# Side-chain changes in a minibinder for a bacterial tyrosine recombinase

The starting design is a three-helix, 67-residue minibinder set against a bacterial tyrosine-type recombinase/integrase, or possibly one domain of it. All structures and outcomes here are computed, and none comes from a binding assay.

Target sequence: MEEVKQLFAAVDNLKHLVLLETAYSAGLRVSELVHLKPHHIESDPSRMLIRVEQGKGKKDRYTILSHKLLEDLRSYWRKYRPENWLFPGQKPENHLSTVSVHKAFTLAKKKPV

Starting binder: PSAAEHLRRLFNRLARFVRESGHLSDAARMILALLAALIADESGGPDTPEAEEAFRDLEEVVREYGQ

The binder's first helix lies along target residues Glu3 to His16. Its second crosses a largely nonpolar surface that includes target Leu19, Leu20 and Tyr24, and its third rests on target Lys103 to Lys110. Each candidate is built from the running best and compared with it. Changes always refer to the binder.

## His6Asn and Ala27Leu

What happens when both of these interface residues change? His6, in the first helix, hydrogen-bonds to target Asp12 and the nearby backbone, while Ala27, in the second, rests on target Tyr24.

The candidate ranks worse. Asn6 keeps a bond to Asp12 but loses the backbone bonds, and Leu27 additionally reaches target Val4. Either change could be responsible.

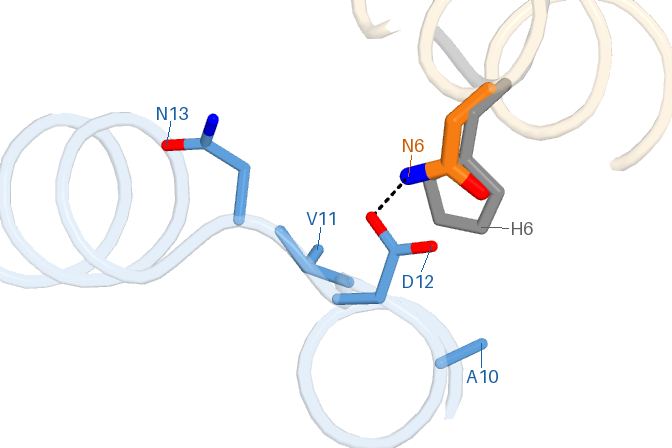
His6Asn beside target Ala10, Val11 and Asp12, with the old side chain gray, the new one orange and target residues blue. Throughout, dashed lines are the polar contacts of just the one model drawn; the text counts only contacts that most of the models share.

## Arg63Glu

Does charge matter at Arg63, a third-helix residue that only grazes target Pro112?

Reversing it is predicted to be neutral. Glu63 brushes target Lys110 and Pro112, probably too lightly to matter.

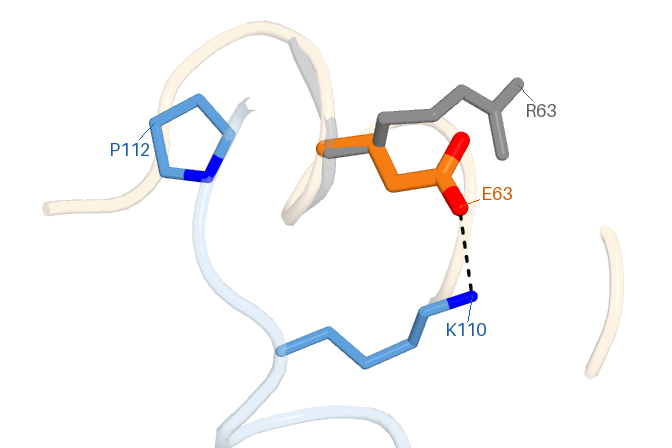
Arg63Glu near target Lys110 and Pro112.

## Ala27Asp

How does an acid fare in place of Ala27, against target Tyr24?

It is predicted to be harmless but brings no gain, so alanine stays. Asp27 keeps the contact, suggesting room for a short polar side chain.

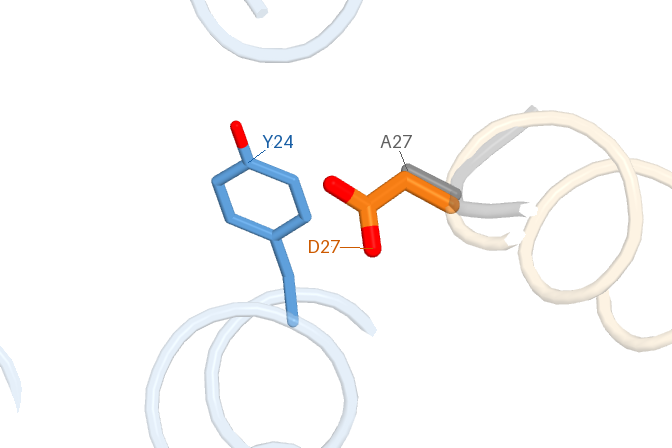
Ala27Asp beside target Tyr24.

## Leu10Asp, Glu42Val and Gln67Met

What follows from changing all three? First-helix Leu10 lies on target Leu7, Ala10 and Val11, second-helix Glu42 hydrogen-bonds to target His16, and terminal Gln67 skims target Lys111 and Pro112.

Together they are predicted to weaken binding. Asp10 holds only Val11, Val42 loses His16, and Met67 remains peripheral. Placing a charge on a nonpolar patch and removing a hydrogen bond are both plausible costs.

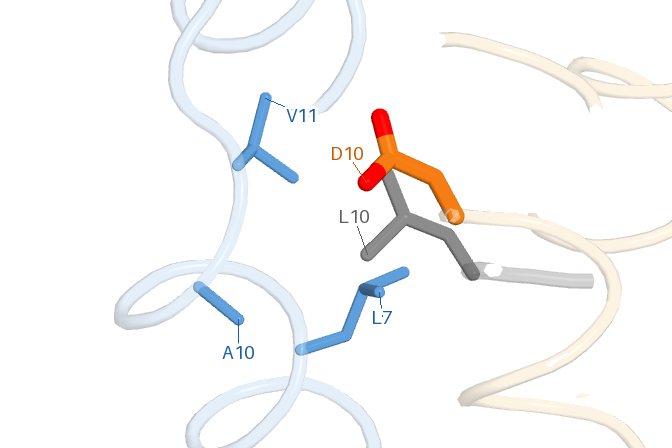
Leu10Asp with target Leu7, Ala10 and Val11.

## Arg13Tyr and Ala27Met

What about tyrosine for first-helix Arg13, which leans on target Leu7, and methionine for Ala27, next to target Tyr24?

This candidate is predicted to bind worse. Tyr13 adds a hydrogen bond to target Gln6 and Met27 reaches target Met1, but binder Met30 and Ala33 leave target Phe105. The new side chains may disturb their neighbors' fit.

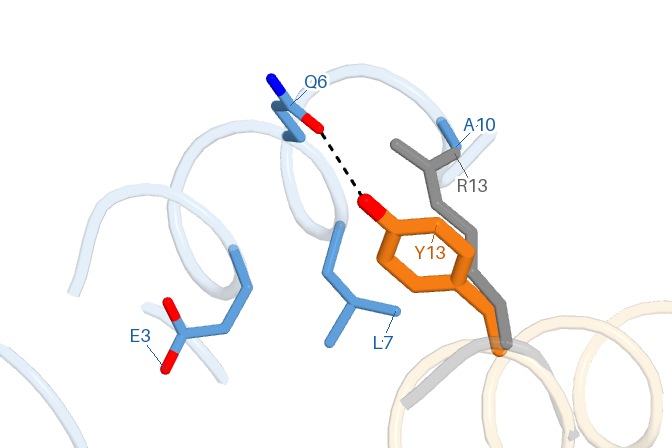
Arg13Tyr with target Glu3, Gln6, Leu7 and Ala10.

## Ala37Ile

What does a larger side chain do at Ala37, where the second helix meets target Ser100 and Val101?

It is predicted to strengthen binding, and the candidate becomes the running best. Ile37 also reaches target Leu96 and Ala104, while binder Asp41 gains hydrogen bonding to target Gln90. Isoleucine probably fills nonpolar space that alanine leaves empty.

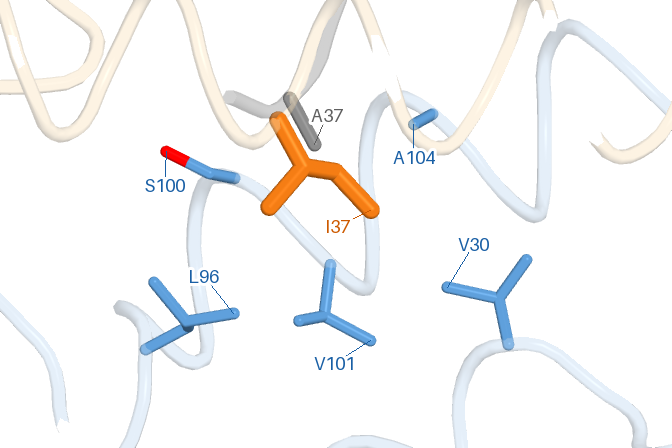
Ala37Ile among target Leu96, Ser100, Val101 and Ala104.

## Leu35Trp, Ala40Ser and Phe55Val

How do these three fare together? In the second helix, Leu35 grazes target Leu7 and Leu20, and Ala40 grazes target Ser100. Third-helix Phe55 covers target Ser100, Lys103, Ala104 and Leu107.

The candidate ranks far worse. Val55 retains only a faint touch on Leu107, and Ser40 adds nothing. Trp35 presses on target Val11 and Leu20, while binder Leu10 loses Val11. Both lost coverage and crowding may contribute.

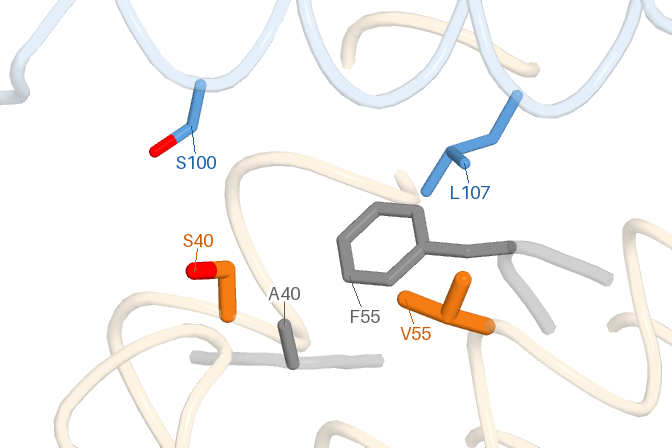
Phe55Val and Ala40Ser near target Ser100 and Leu107, with the old binder laid onto the new pose.

## Leu7Asn, Leu10Ile and Arg29Val

What if two first-helix leucines change along with second-helix Arg29? Binder Leu7 lies against target His16, Leu10 against target Leu7, Ala10 and Val11, and Arg29 hydrogen-bonds to the backbone of target Ala108.

The set is predicted to be strongly deleterious. Asn7 finds no steady partner, Ile10 hardly reaches the target, and Val29 touches Ala108 without the bond. A loosened first helix is a likely contributor.

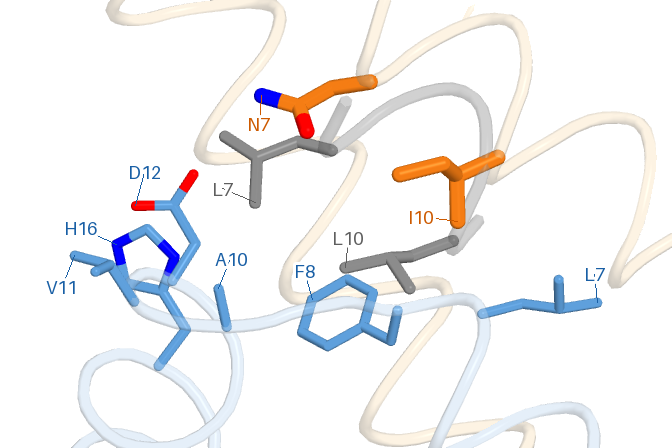
Leu10Ile and Leu7Asn near target Leu7, Ala10, Val11 and His16.

## Leu7Ile and Leu35Ile

Can isoleucine stand in for binder Leu7, on target His16, and Leu35, lightly touching target Leu7 and Leu20?

The pair is predicted to weaken binding. Both keep their partners, so their own contacts do not explain the result. Isoleucine's branching near the backbone may suit these helices less well.

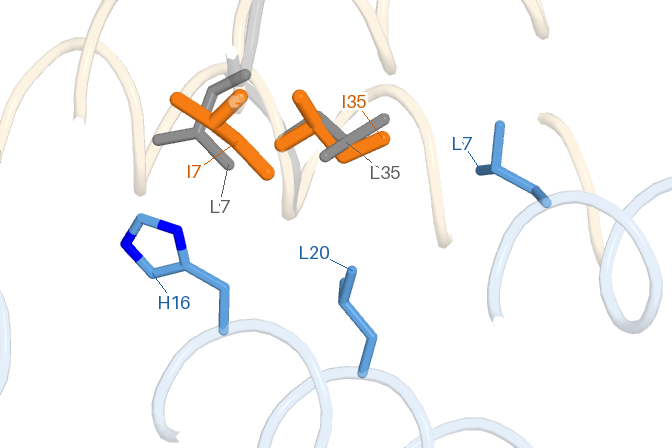
Leu35Ile and Leu7Ile with target Leu7, His16 and Leu20.

## Ala27Leu

What does leucine do by itself in place of Ala27, on target Tyr24?

It is predicted to be harmful. Leu27 gains target Val4, but binder Met30 loses Tyr24 and Ile31 loses target Leu20. Since aspartate is tolerated, and leucine and methionine appear only in worse-ranked candidates, bulk seems the likelier problem than polarity.

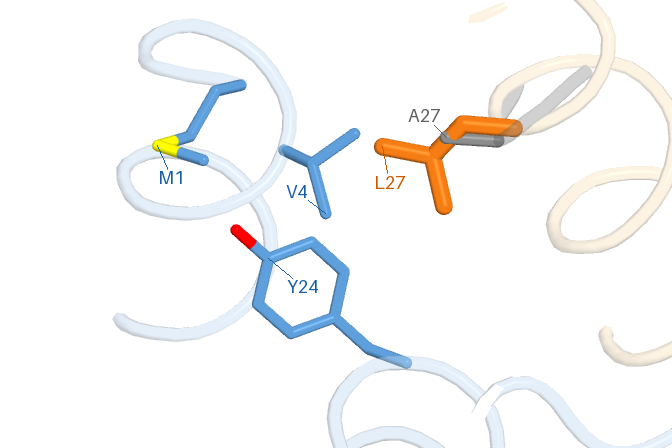
Ala27Leu with target Met1, Val4 and Tyr24.

## Leu10Arg, Leu34Tyr and Pro46Met

What comes of changing these three packing residues? Leu10 covers target Leu7, Ala10 and Val11, second-helix Leu34 sits among target Leu19, Leu20, Val30 and Leu33, and loop residue Pro46 meets target Val99 and Ser100.

The candidate ranks far worse, and its placement is too uncertain to read contacts from. Arginine on a nonpolar patch or tyrosine in a leucine-sized pocket could each be disruptive.

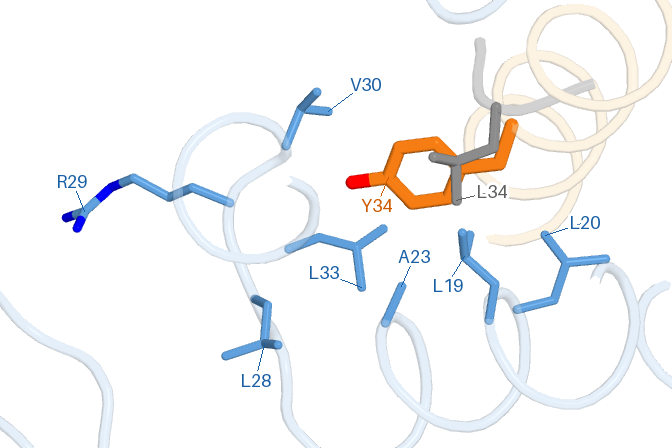
Leu34Tyr with target Leu19, Leu20, Val30 and Leu33.

## Leu38Gln

Can a polar side chain replace second-helix Leu38, which lies against target His16 and Leu19?

The change is predicted to weaken binding greatly. Gln38 touches the same residues, so the cost probably lies in chemistry: burying an amide is unfavorable unless its hydrogen bonds are satisfied.

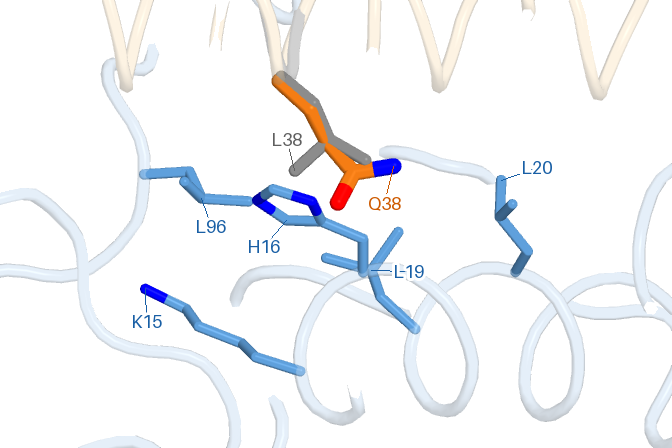
Leu38Gln with target His16, Leu19, Leu20 and Leu96.

## Arg13Met and Leu34Glu

What happens with methionine for Arg13, on target Leu7, and glutamate for Leu34, among target Leu19, Leu20, Val30 and Leu33?

The candidate is predicted to bind worse. Met13 keeps its contact, whereas Glu34 loses Leu19 and Leu33. A charge in this nonpolar pocket is the likelier cause, though it is not tested alone.

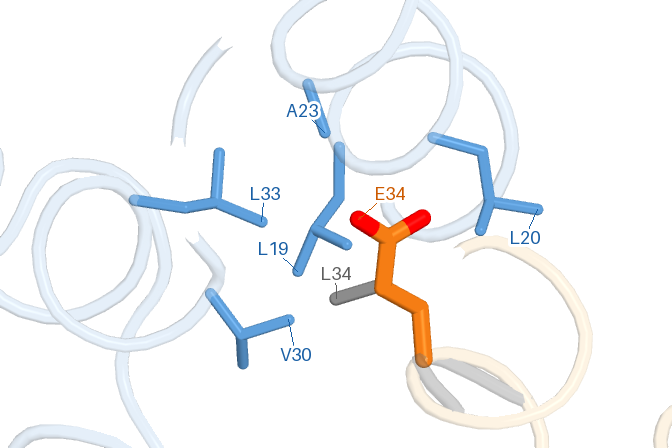
Leu34Glu with target Leu19, Leu20, Val30 and Leu33.

## Ile31Met and Asp41Thr

How does the second helix take these changes? Ile31 contacts target Val4, Phe8 and Leu20, while Asp41 lies on target Gly89 and Leu96 and hydrogen-bonds to target Gln90.

The pair is predicted to be neutral and is not kept. Met31 adds target Leu7 and Tyr24, while Thr41 loses Gly89 and bonds to Gln90 only through its own backbone. Gains and losses may cancel.

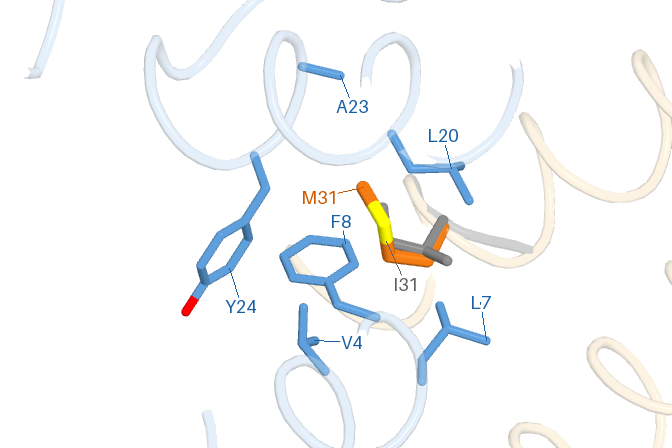
Ile31Met with target Val4, Leu7, Phe8, Leu20 and Tyr24.

## Leu14Ala, Met30Ala and Phe55Met

What does one change in each helix do? Leu14 touches target Leu7, Met30 rests on target Ala23 and Tyr24, and Phe55 spans target Ser100, Lys103, Ala104 and Leu107.

The set is predicted to be strongly beneficial and becomes the running best. Both alanines make only faint contact, and Met55 settles on target Ser100 and Val101. Binder Asp26 gains a salt bridge to target Lys111, and Arg29 shifts toward that lysine and target Phe105. Slimmer side chains may let the binder reseat, though no single change can be credited.

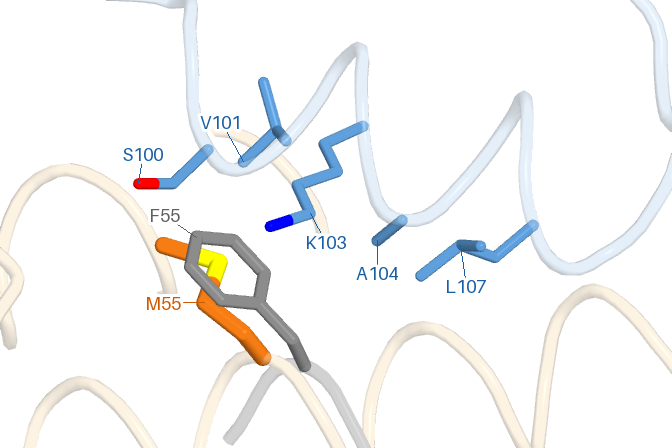
Phe55Met with target Ser100, Val101, Ala104 and Leu107.

## Pro1Met, Met55Phe and Arg63Glu

What if phenylalanine returns alongside two other changes? Terminal Pro1 has no steady target contact, Met55 lies on target Ser100 and Val101, and Arg63 now rests on target Ala108.

The candidate is predicted to bind much worse. Met1 remains uninvolved, Phe55 resumes its earlier contacts, and Glu63 pairs with target Lys110, while binder Asp26 and Arg29 lose their links to target Lys111. The ring may undo the reseating, but Arg63Glu could also matter in this new setting.

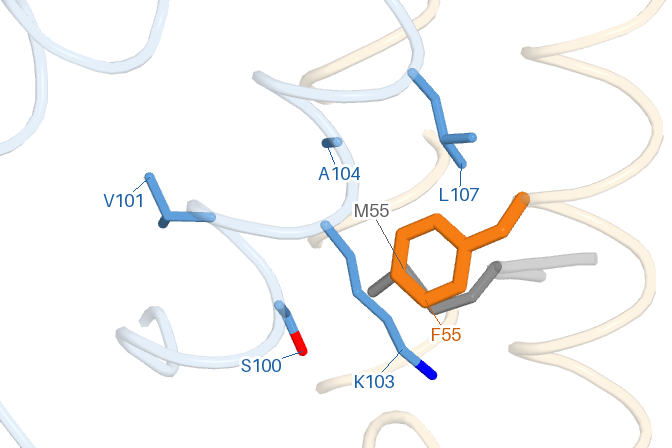
Met55Phe with target Ser100, Val101, Lys103, Ala104 and Leu107.

## Arg29Ala and Ala30Met

How do changes to these second-helix neighbors fare? Arg29 contacts target Phe105, Lys111 and Val113 and hydrogen-bonds to the target backbone, with its charge close to that of Lys111. Ala30 skims target Leu28 and Val30.

The pair is predicted to be helpful and is kept. Met30 regains target Ala23 and Tyr24, while Ala29 only brushes Phe105. Restored packing and relief of charge repulsion may outweigh the lost hydrogen bonds and the lost salt bridge from binder Asp26.

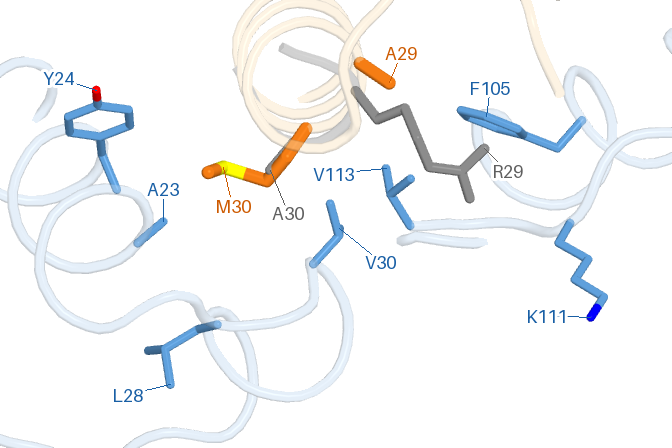
Arg29Ala and Ala30Met with target Ala23, Tyr24, Phe105 and Lys111.

## The resulting design

The overall best carries Leu14Ala, Arg29Ala, Ala37Ile and Phe55Met. It ranks far better than the start, with a confidently modelled interface.

Final binder: PSAAEHLRRLFNRAARFVRESGHLSDAAAMILALLAILIADESGGPDTPEAEEAMRDLEEVVREYGQ

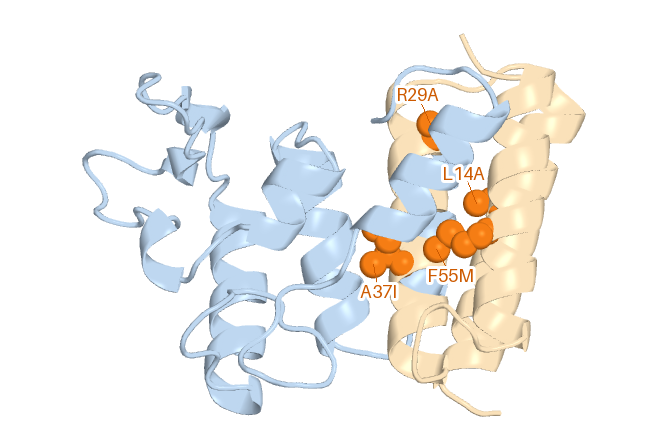
The whole final complex, with the target pale blue, the binder pale orange and side chains that differ from the start as orange spheres.

## What does this target want from a binder?

The predictions favor a nonpolar second helix, with Ile37 against target Leu96 and Val101, Leu38 against target His16 and Leu19, and Leu34 in the neighboring pocket. The evidence is clearest for positions 37 and 38, which are changed alone. Binder Met30 and Ile31 extend this surface, while Asp41 and Glu42 hydrogen-bond to target Gln90 and His16.

On the flanks, the predictions favor leucines at binder positions 7 and 10, methionine at 55, and alanines at 14 and 29, although all of these come from combined changes. They disfavor bulk at position 27, a polar side chain at 38 and, less certainly, charges at 10 and 34. An added contact is not enough if it displaces its neighbors.